# Side-chain swaps in a nanobody against a phasin

The starting design is a 123-residue nanobody (VHH) that sits against a helical surface of a phasin protein from Insolitispirillum peregrinum, touching it with all three CDR loops. Every structure and outcome here comes from computation, with no experimental measurement behind it.

Target sequence, possibly one domain of the protein: MSDIDLQDLSKAELIALIQRNIPFFRPTHLLEVRINTLERKATAAFDAYVCASKRSRDAAQPLQQAWAAFRSEGSPAALETATKKQLEWDTAHTEANKHYAQYTRLENAAHQLRTKLLTL

Starting nanobody: QVQLVESGGGLVQAGGSLRLSCAASGRSLRHYSVAWFRQAPGKEREFVAAVLVDGSIYYADSVKGRFTISRDNAKNTVFLQMNSLKPEDTAVYYCAAKQYNDDNLSESSFDYWGQGTQVTVSS

Structure prediction before any mutation:
Amino acid sequence: MSDIDLQDLSKAELIALIQRNIPFFRPTHLLEVRINTLERKATAAFDAYVCASKRSRDAAQPLQQAWAAFRSEGSPAALETATKKQLEWDTAHTEANKHYAQYTRLENAAHQLRTKLLTL
Amino acid sequence: QVQLVESGGGLVQAGGSLRLSCAASGRSLRHYSVAWFRQAPGKEREFVAAVLVDGSIYYADSVKGRFTISRDNAKNTVFLQMNSLKPEDTAVYYCAAKQYNDDNLSESSFDYWGQGTQVTVSS
Repeated sequence: MSDIDLQDLSKAELIALIQRNIPFFRPTHLLEVRINTLERKATAAFDAYVCASKRSRDAAQPLQQAWAAFRSEGSPAALETATKKQLEWDTAHTEANKHYAQYTRLENAAHQLRTKLLTL
Repeated sequence: QVQLVESGGGLVQAGGSLRLSCAASGRSLRHYSVAWFRQAPGKEREFVAAVLVDGSIYYADSVKGRFTISRDNAKNTVFLQMNSLKPEDTAVYYCAAKQYNDDNLSESSFDYWGQGTQVTVSS
């Protein structure tokens, strides 16, 4: 069955197509679709975590250097620079934590469904 | 939650090569930083090599140029190719994993450990 454009079908035709094909849909197919959706979203969250955590890691040495300069100079300009670098690190770190938490929720949900699928 | 099993150890002559495998089950290694550690008899466990989740790779100075760590996500396995082996490379080799993307390579930063595989290099 190739090249059917579902957008060209009326509502009644779509319902009939679905009804004619109901015997070929299995409960495990819907569960597999849900699992695959969760895993794709988890991978996206993990990739975002890797990006944000690399920003945080790359910012660590400049942040350390900025605070060392402030401790040595004590100037308002050195404080402003250190504070800005601290905010940059904090922002990336917080974003990384949020993405990791999202990844964990999605991965655990997918894992639970895969365990259920194996028992069916 | 991830379980690690090392394999590929054995007896080899000095100058020889071995390839160690760290196979994972339970979870995908794609989302883990993985390291190899080793412990010779009577010595403390020491870092050998790591591949982080972001692809960064680290080696102990004593193995640079001789050992290569690699990741094969399709096989859910991390490999350690050991070339130009020396008697001082004799140890039990352990695979370790953590989920965090940081460059702390101390053994205490790794949460999951395999049981180890023996590598013996004869002179």

Residues are numbered sequentially along each chain, without an antibody numbering scheme. In CDR1, R27 and R30 form salt bridges with target E107 and D47 respectively, and H31 rests against target F46 and Y103. In CDR2, V53 also touches target F46, while D54 pairs with target R57. In CDR3, binder Y100 lies against the target's own Y100, and D103 against target R57. Binder N101 hydrogen-bonds to target Y49, S53 and R57.

Each variant makes one swap in the template, the best design so far, and is compared with it.

## N101R

N101R, in CDR3, is expected to reduce affinity. The asparagine leans on target Y49, bonds to it through the backbone, and also hydrogen-bonds to target S53 and R57. With arginine the nanobody has no reliable modelled placement, perhaps because a long cation fits poorly beside target K54 and R57.

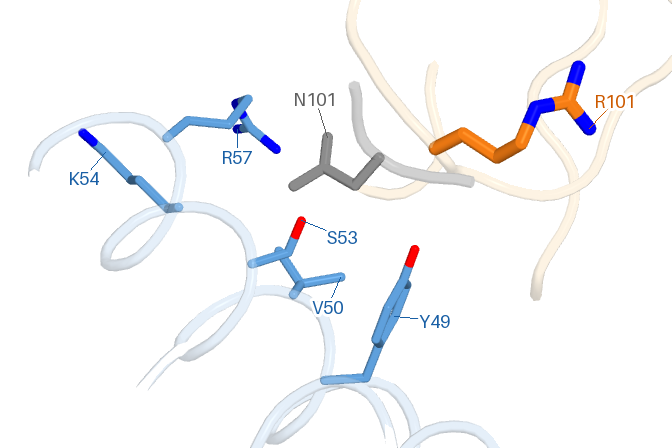
N101R near target Y49, S53 and R57, with the old side chain in gray, the new one in orange and target residues in blue. Only one of the repeated predictions is pictured each time, with dashes for its possible hydrogen bonds; the text follows the consensus of the predictions, so the two can differ.

## D54N

With D54N in CDR2, the modelled interaction gets weaker. Asparagine keeps roughly the shape of aspartate but lacks the charge for its salt bridge with target R57. That loss is a likely cause, although the variant's position is too uncertain to read new contacts from.

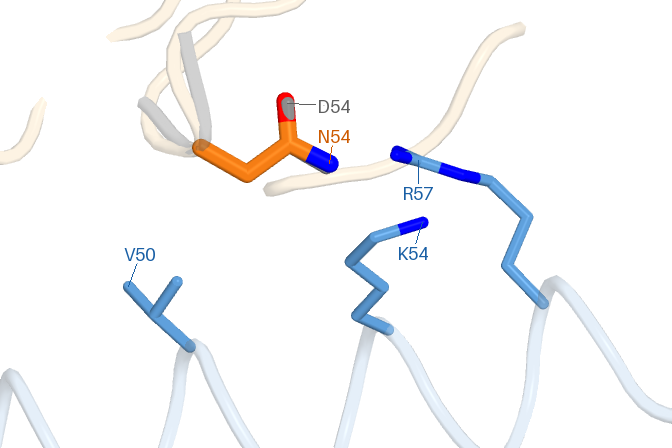
The D54N variant laid onto the template's pose, with target V50, K54 and R57.

## N101D

The CDR3 swap N101D comes out behind in the prediction. An acid might seem a good partner for target R57, yet no dependable arrangement replaces the asparagine's contacts. Aspartate's side chain cannot donate a hydrogen bond, which suggests that matching size is not enough here.

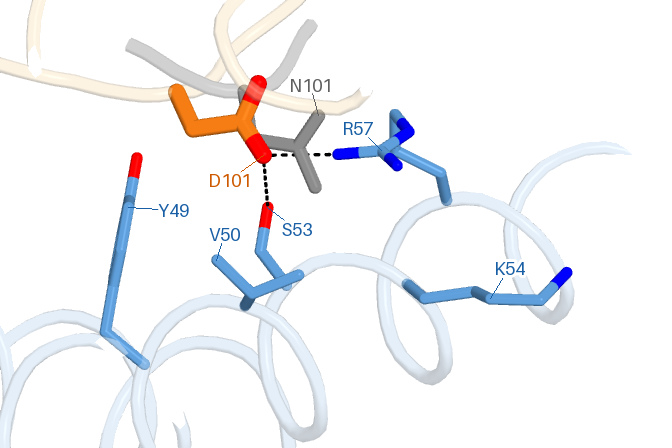
N101D beside target Y49, V50, S53 and R57.

## G26S

G26S is predicted to be neutral. Neither glycine nor serine keeps a lasting contact with the target from this CDR1 position, so the added hydroxyl has no evident partner there. The starting design remains the template.

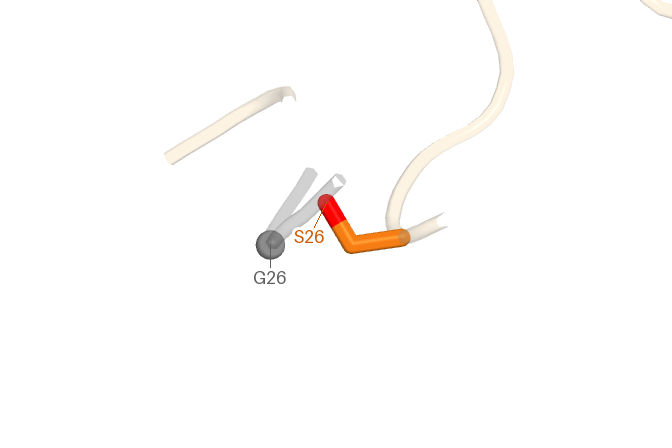
G26S, with no target residue near enough to draw.

## H31Y

H31Y, in CDR1, is expected to enhance affinity greatly. Histidine lies against target F46 and Y103, whereas tyrosine keeps F46, leaves Y103 and hydrogen-bonds to target T43. Binder N101 also adjusts, gaining a hydrogen bond to the backbone of target V50 and losing one to R57. The larger ring may suit the surface around target F46 better, and the shift in CDR3 may contribute. This variant becomes the template.

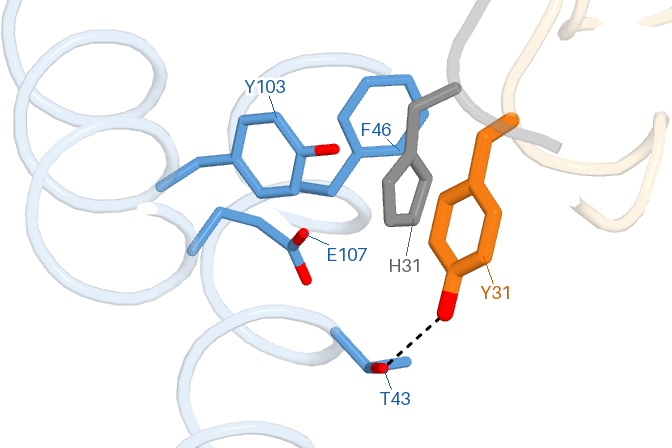
H31Y with target T43, F46, Y103 and E107.

## N101T

N101T makes the modelled interaction much weaker. In the template, this CDR3 asparagine uses its backbone to bond to target Y49 and R57, and also bonds to target S53 and the backbone of V50. The threonine variant finds no convincing placement. Though polar, threonine is shorter and branches close to the main chain, so it probably cannot reproduce that network.

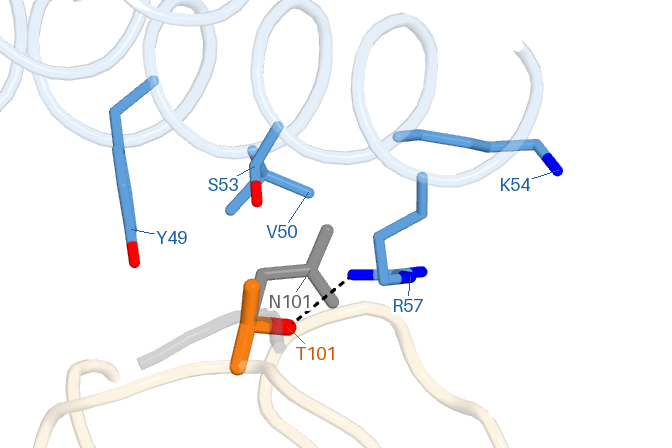
N101T next to target Y49, V50, S53 and R57.

## Y31F

Y31F comes out ahead in the prediction. Removing the hydroxyl from this CDR1 ring ends the hydrogen bond to target T43, and phenylalanine instead sits against both T43 and F46. The bond therefore appears dispensable, and tyrosine's earlier advantage more likely came from its ring. F31 is carried forward.

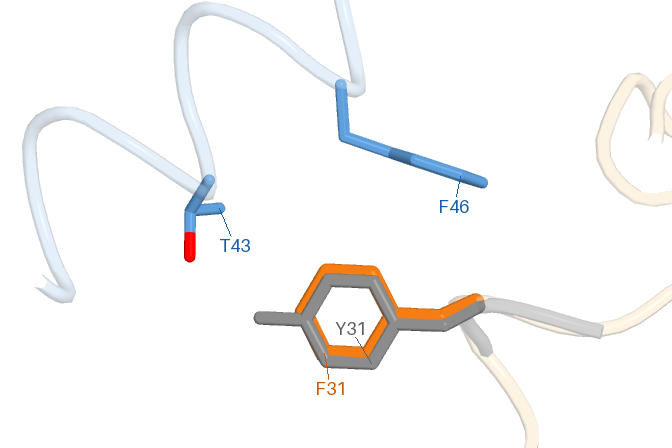
Y31F against target T43 and F46.

## N101F

In CDR3, N101F is predicted to be strongly deleterious. Phenylalanine keeps the backbone bond to target Y49 and touches Y49, V50, S53 and K54, but gives up the hydrogen bonds to V50, S53 and R57.

The effects spread across the interface. Binder D54 moves its salt bridge from target R57 to K54, binder S56 loses a hydrogen bond to target R57, and binder Q99 loses its backbone bond to target Y100. Binder R27 and F31 gain contact with target H111 and Y103 respectively, but the extra packing apparently cannot repay the lost polar bonds.

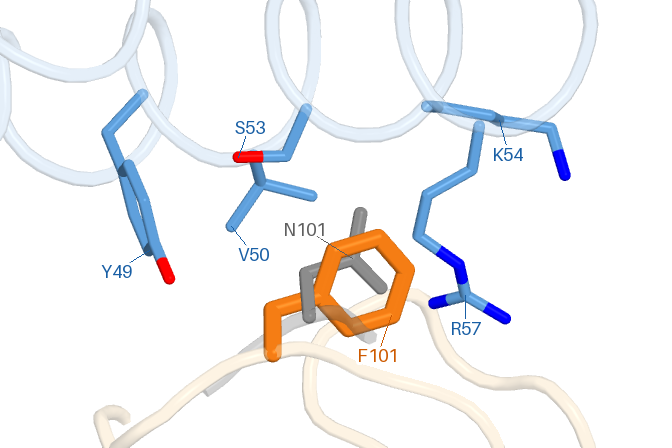
N101F among target Y49, V50, S53, K54 and R57.

## N101R with F31 in place

N101R, now made in the F31 template, falls far behind in the prediction. As in the starting design, arginine leaves no trustworthy arrangement in place of the asparagine's bonds around target Y49 and S53. The change in CDR1 does not seem to make a long cation acceptable in CDR3.

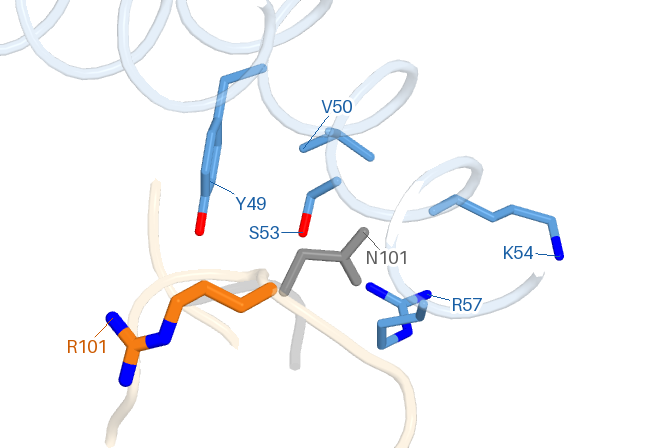
N101R alongside target Y49, S53, K54 and R57.

## F31P

F31P is expected to reduce affinity sharply. It removes the ring that covers target T43 and F46, and the model no longer places the nanobody with confidence. Proline offers less surface and restricts the backbone, so it may also distort CDR1.

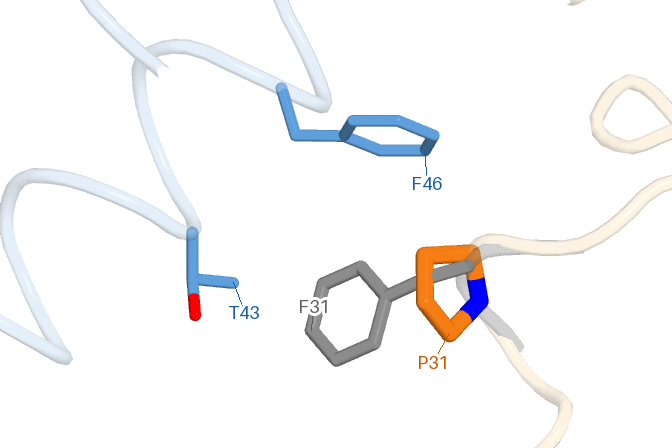
The F31P variant overlaid on the template's pose, with target T43 and F46.

## R30T

The CDR1 swap R30T weakens the modelled interaction. Arginine forms a salt bridge with target D47, while threonine only grazes target F46. Elsewhere, binder N101 gains packing against target S53, and binder Q99 loses its backbone bond to target Y100. The missing charge pair is the simplest explanation.

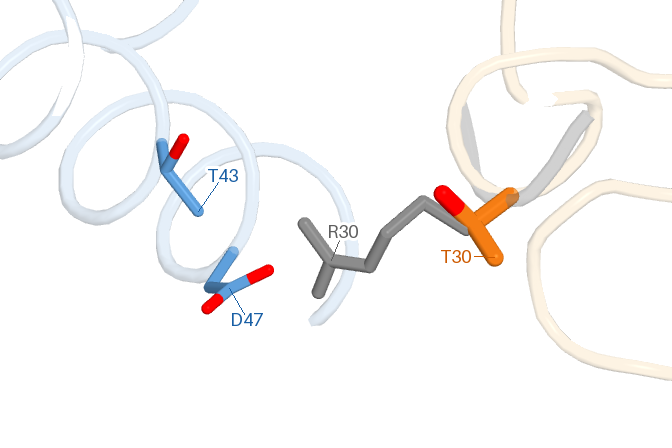
R30T near target T43 and D47.

## R30L

R30L comes out far behind in the prediction. Leucine cannot replace the salt bridge with target D47, and the variant's placement is uncertain. Since both a polar and a hydrophobic uncharged residue fall short here, arginine's charge and reach probably matter. The contacts do not show why leucine costs more than threonine.

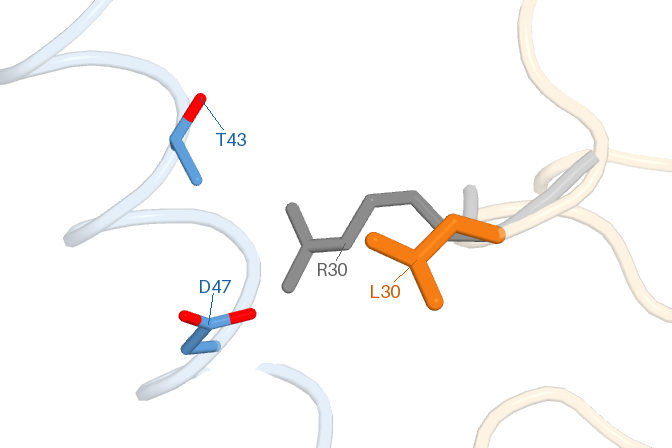
The R30L variant superimposed on the template's pose, with target T43 and D47.

## Q99P

Q99P, in CDR3, is predicted to be beneficial. Glutamine makes a backbone hydrogen bond to target Y100, and both touches and hydrogen-bonds to target Y103. Proline retains only the backbone bond, so the contacts do not explain the gain. One possibility is that its ring holds the loop in a shape suited to the target. P99 joins F31 in the template.

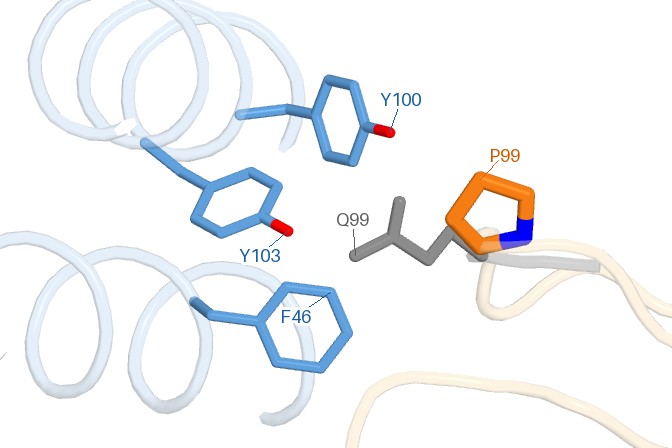
Q99P with target F46, Y100 and Y103.

## S56D

S56D leaves predicted affinity about the same. In CDR2, serine's hydrogen bond to target R57 gives way to salt bridges with target K54 and R57. The new acid also lies close to target D58, and repulsion there, along with the cost of shedding water, may cancel the benefit. The template keeps serine.

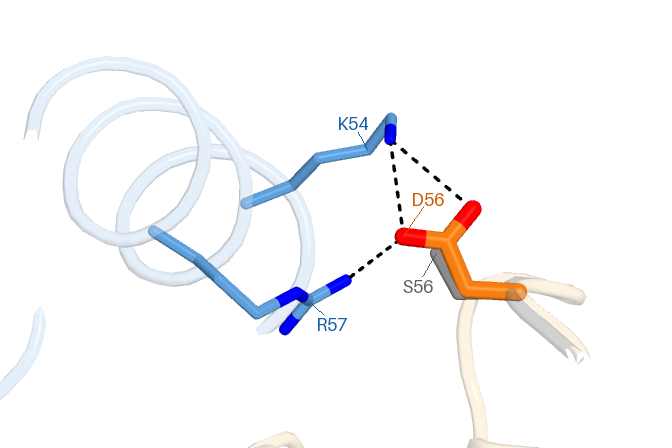
S56D beside target K54 and R57.

## N101K

With N101K, the modelled interaction gets far weaker. The CDR3 asparagine that bonds to target Y49, V50, S53 and R57 is gone, and no well-defined complex emerges. Like arginine, lysine brings length and positive charge to a helix face that is already basic, which may compound the loss of the amide.

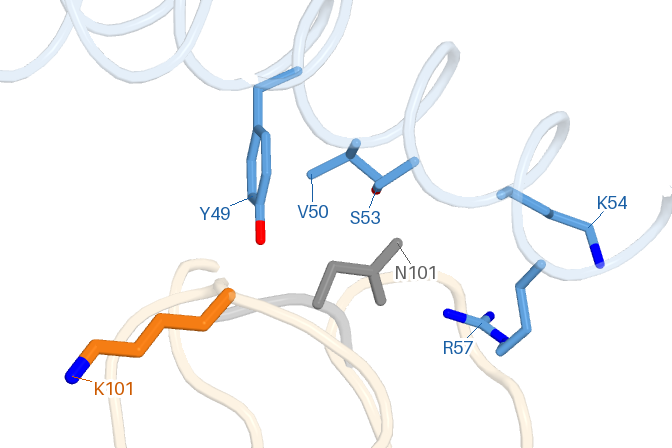
The N101K variant laid over the template's pose, with target Y49, S53, K54 and R57.

## G55D

G55D comes out level in the prediction. Although it lies between the contacting CDR2 residues D54 and S56, this position engages the target consistently with neither glycine nor aspartate. An extra acid in the loop seems to add little without a partner, and the swap is not kept.

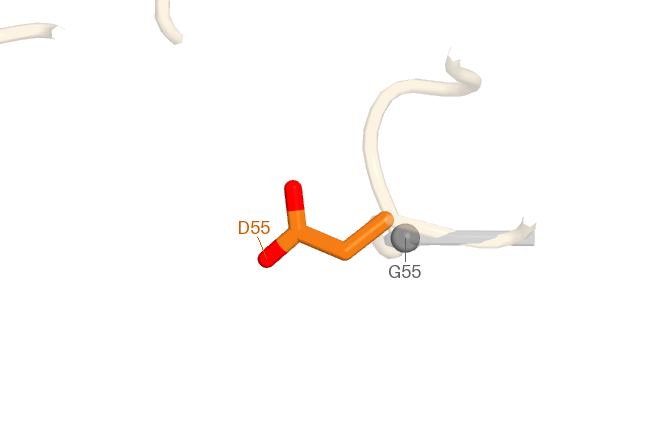
G55D, with no target residue within drawing range.

## S109E

The CDR3 swap S109E is expected to have little effect on affinity. Serine has no persistent contact with the target, and the longer, charged glutamate gains none. The template is unchanged.

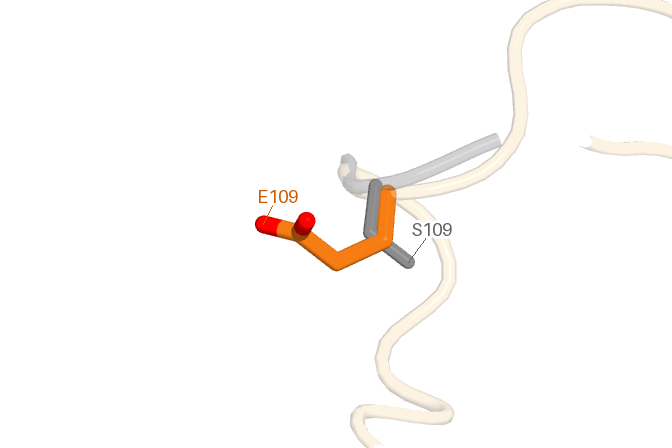
S109E, with no target residue close enough to appear.

## I57T

For I57T, the prediction is neutral. This CDR2 position has no stable target contact before or after the swap, which may be why a smaller, more polar side chain is tolerated. Isoleucine stays.

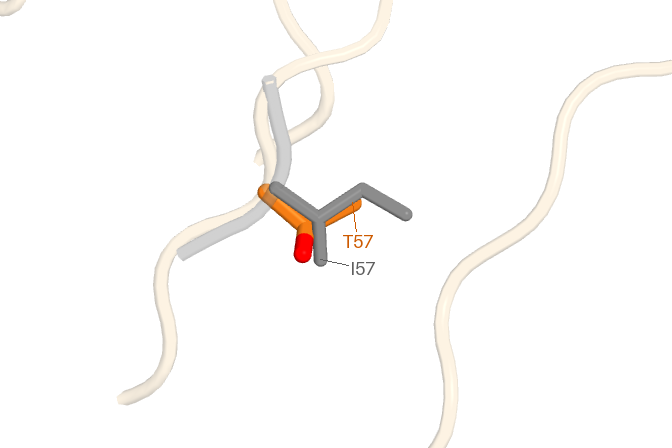
I57T, with no target residue near enough to be shown.

## H31F+Q99P

The best design overall is H31F+Q99P, with F31 reached by way of tyrosine. It comes out far ahead of the starting design in the prediction, and its modelled interface carries moderate confidence.

Final nanobody: QVQLVESGGGLVQAGGSLRLSCAASGRSLRFYSVAWFRQAPGKEREFVAAVLVDGSIYYADSVKGRFTISRDNAKNTVFLQMNSLKPEDTAVYYCAAKPYNDDNLSESSFDYWGQGTQVTVSS

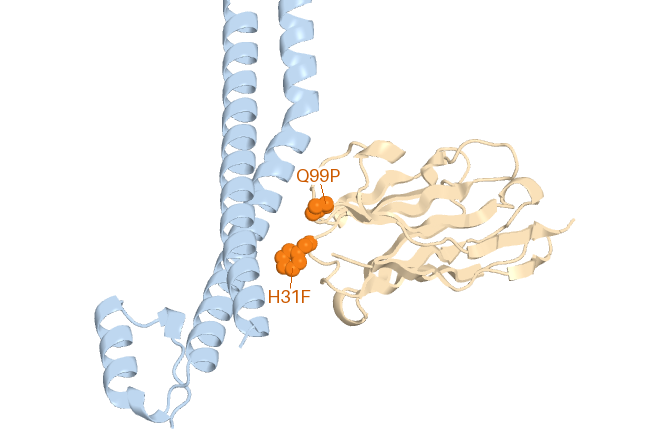
The whole H31F+Q99P complex, with the target in pale blue, the binder in pale orange and the side chains that differ from the start as orange spheres.

## What this target wants from a binder

The predictions favor an aromatic ring at binder position 31 against target T43 and F46, with phenylalanine ahead of tyrosine and both well ahead of histidine. They also favor matched charges: binder R30 opposite target D47, and binder D54 opposite target R57. In CDR3 they prefer proline at 99 and asparagine at 101, a compact, neutral residue that hydrogen-bonds along target Y49, V50, S53 and R57.

Binder R27 (at target Y103 and E107), V53 (at F46 and V50), Y100 (at target Y100) and D103 (at R57) also take part in the modelled interface, but their preferences are untested. Binder position 56 accepts serine or aspartate, and the swaps tried at 26, 55, 57 and 109 make little predicted difference.

The predictions argue against removing the charge at binder position 30 or 54, putting proline at 31, or replacing N101. Acidic, basic, aromatic and small branched replacements for that asparagine all weaken the modelled interaction, even when the new side chain packs against more of the target.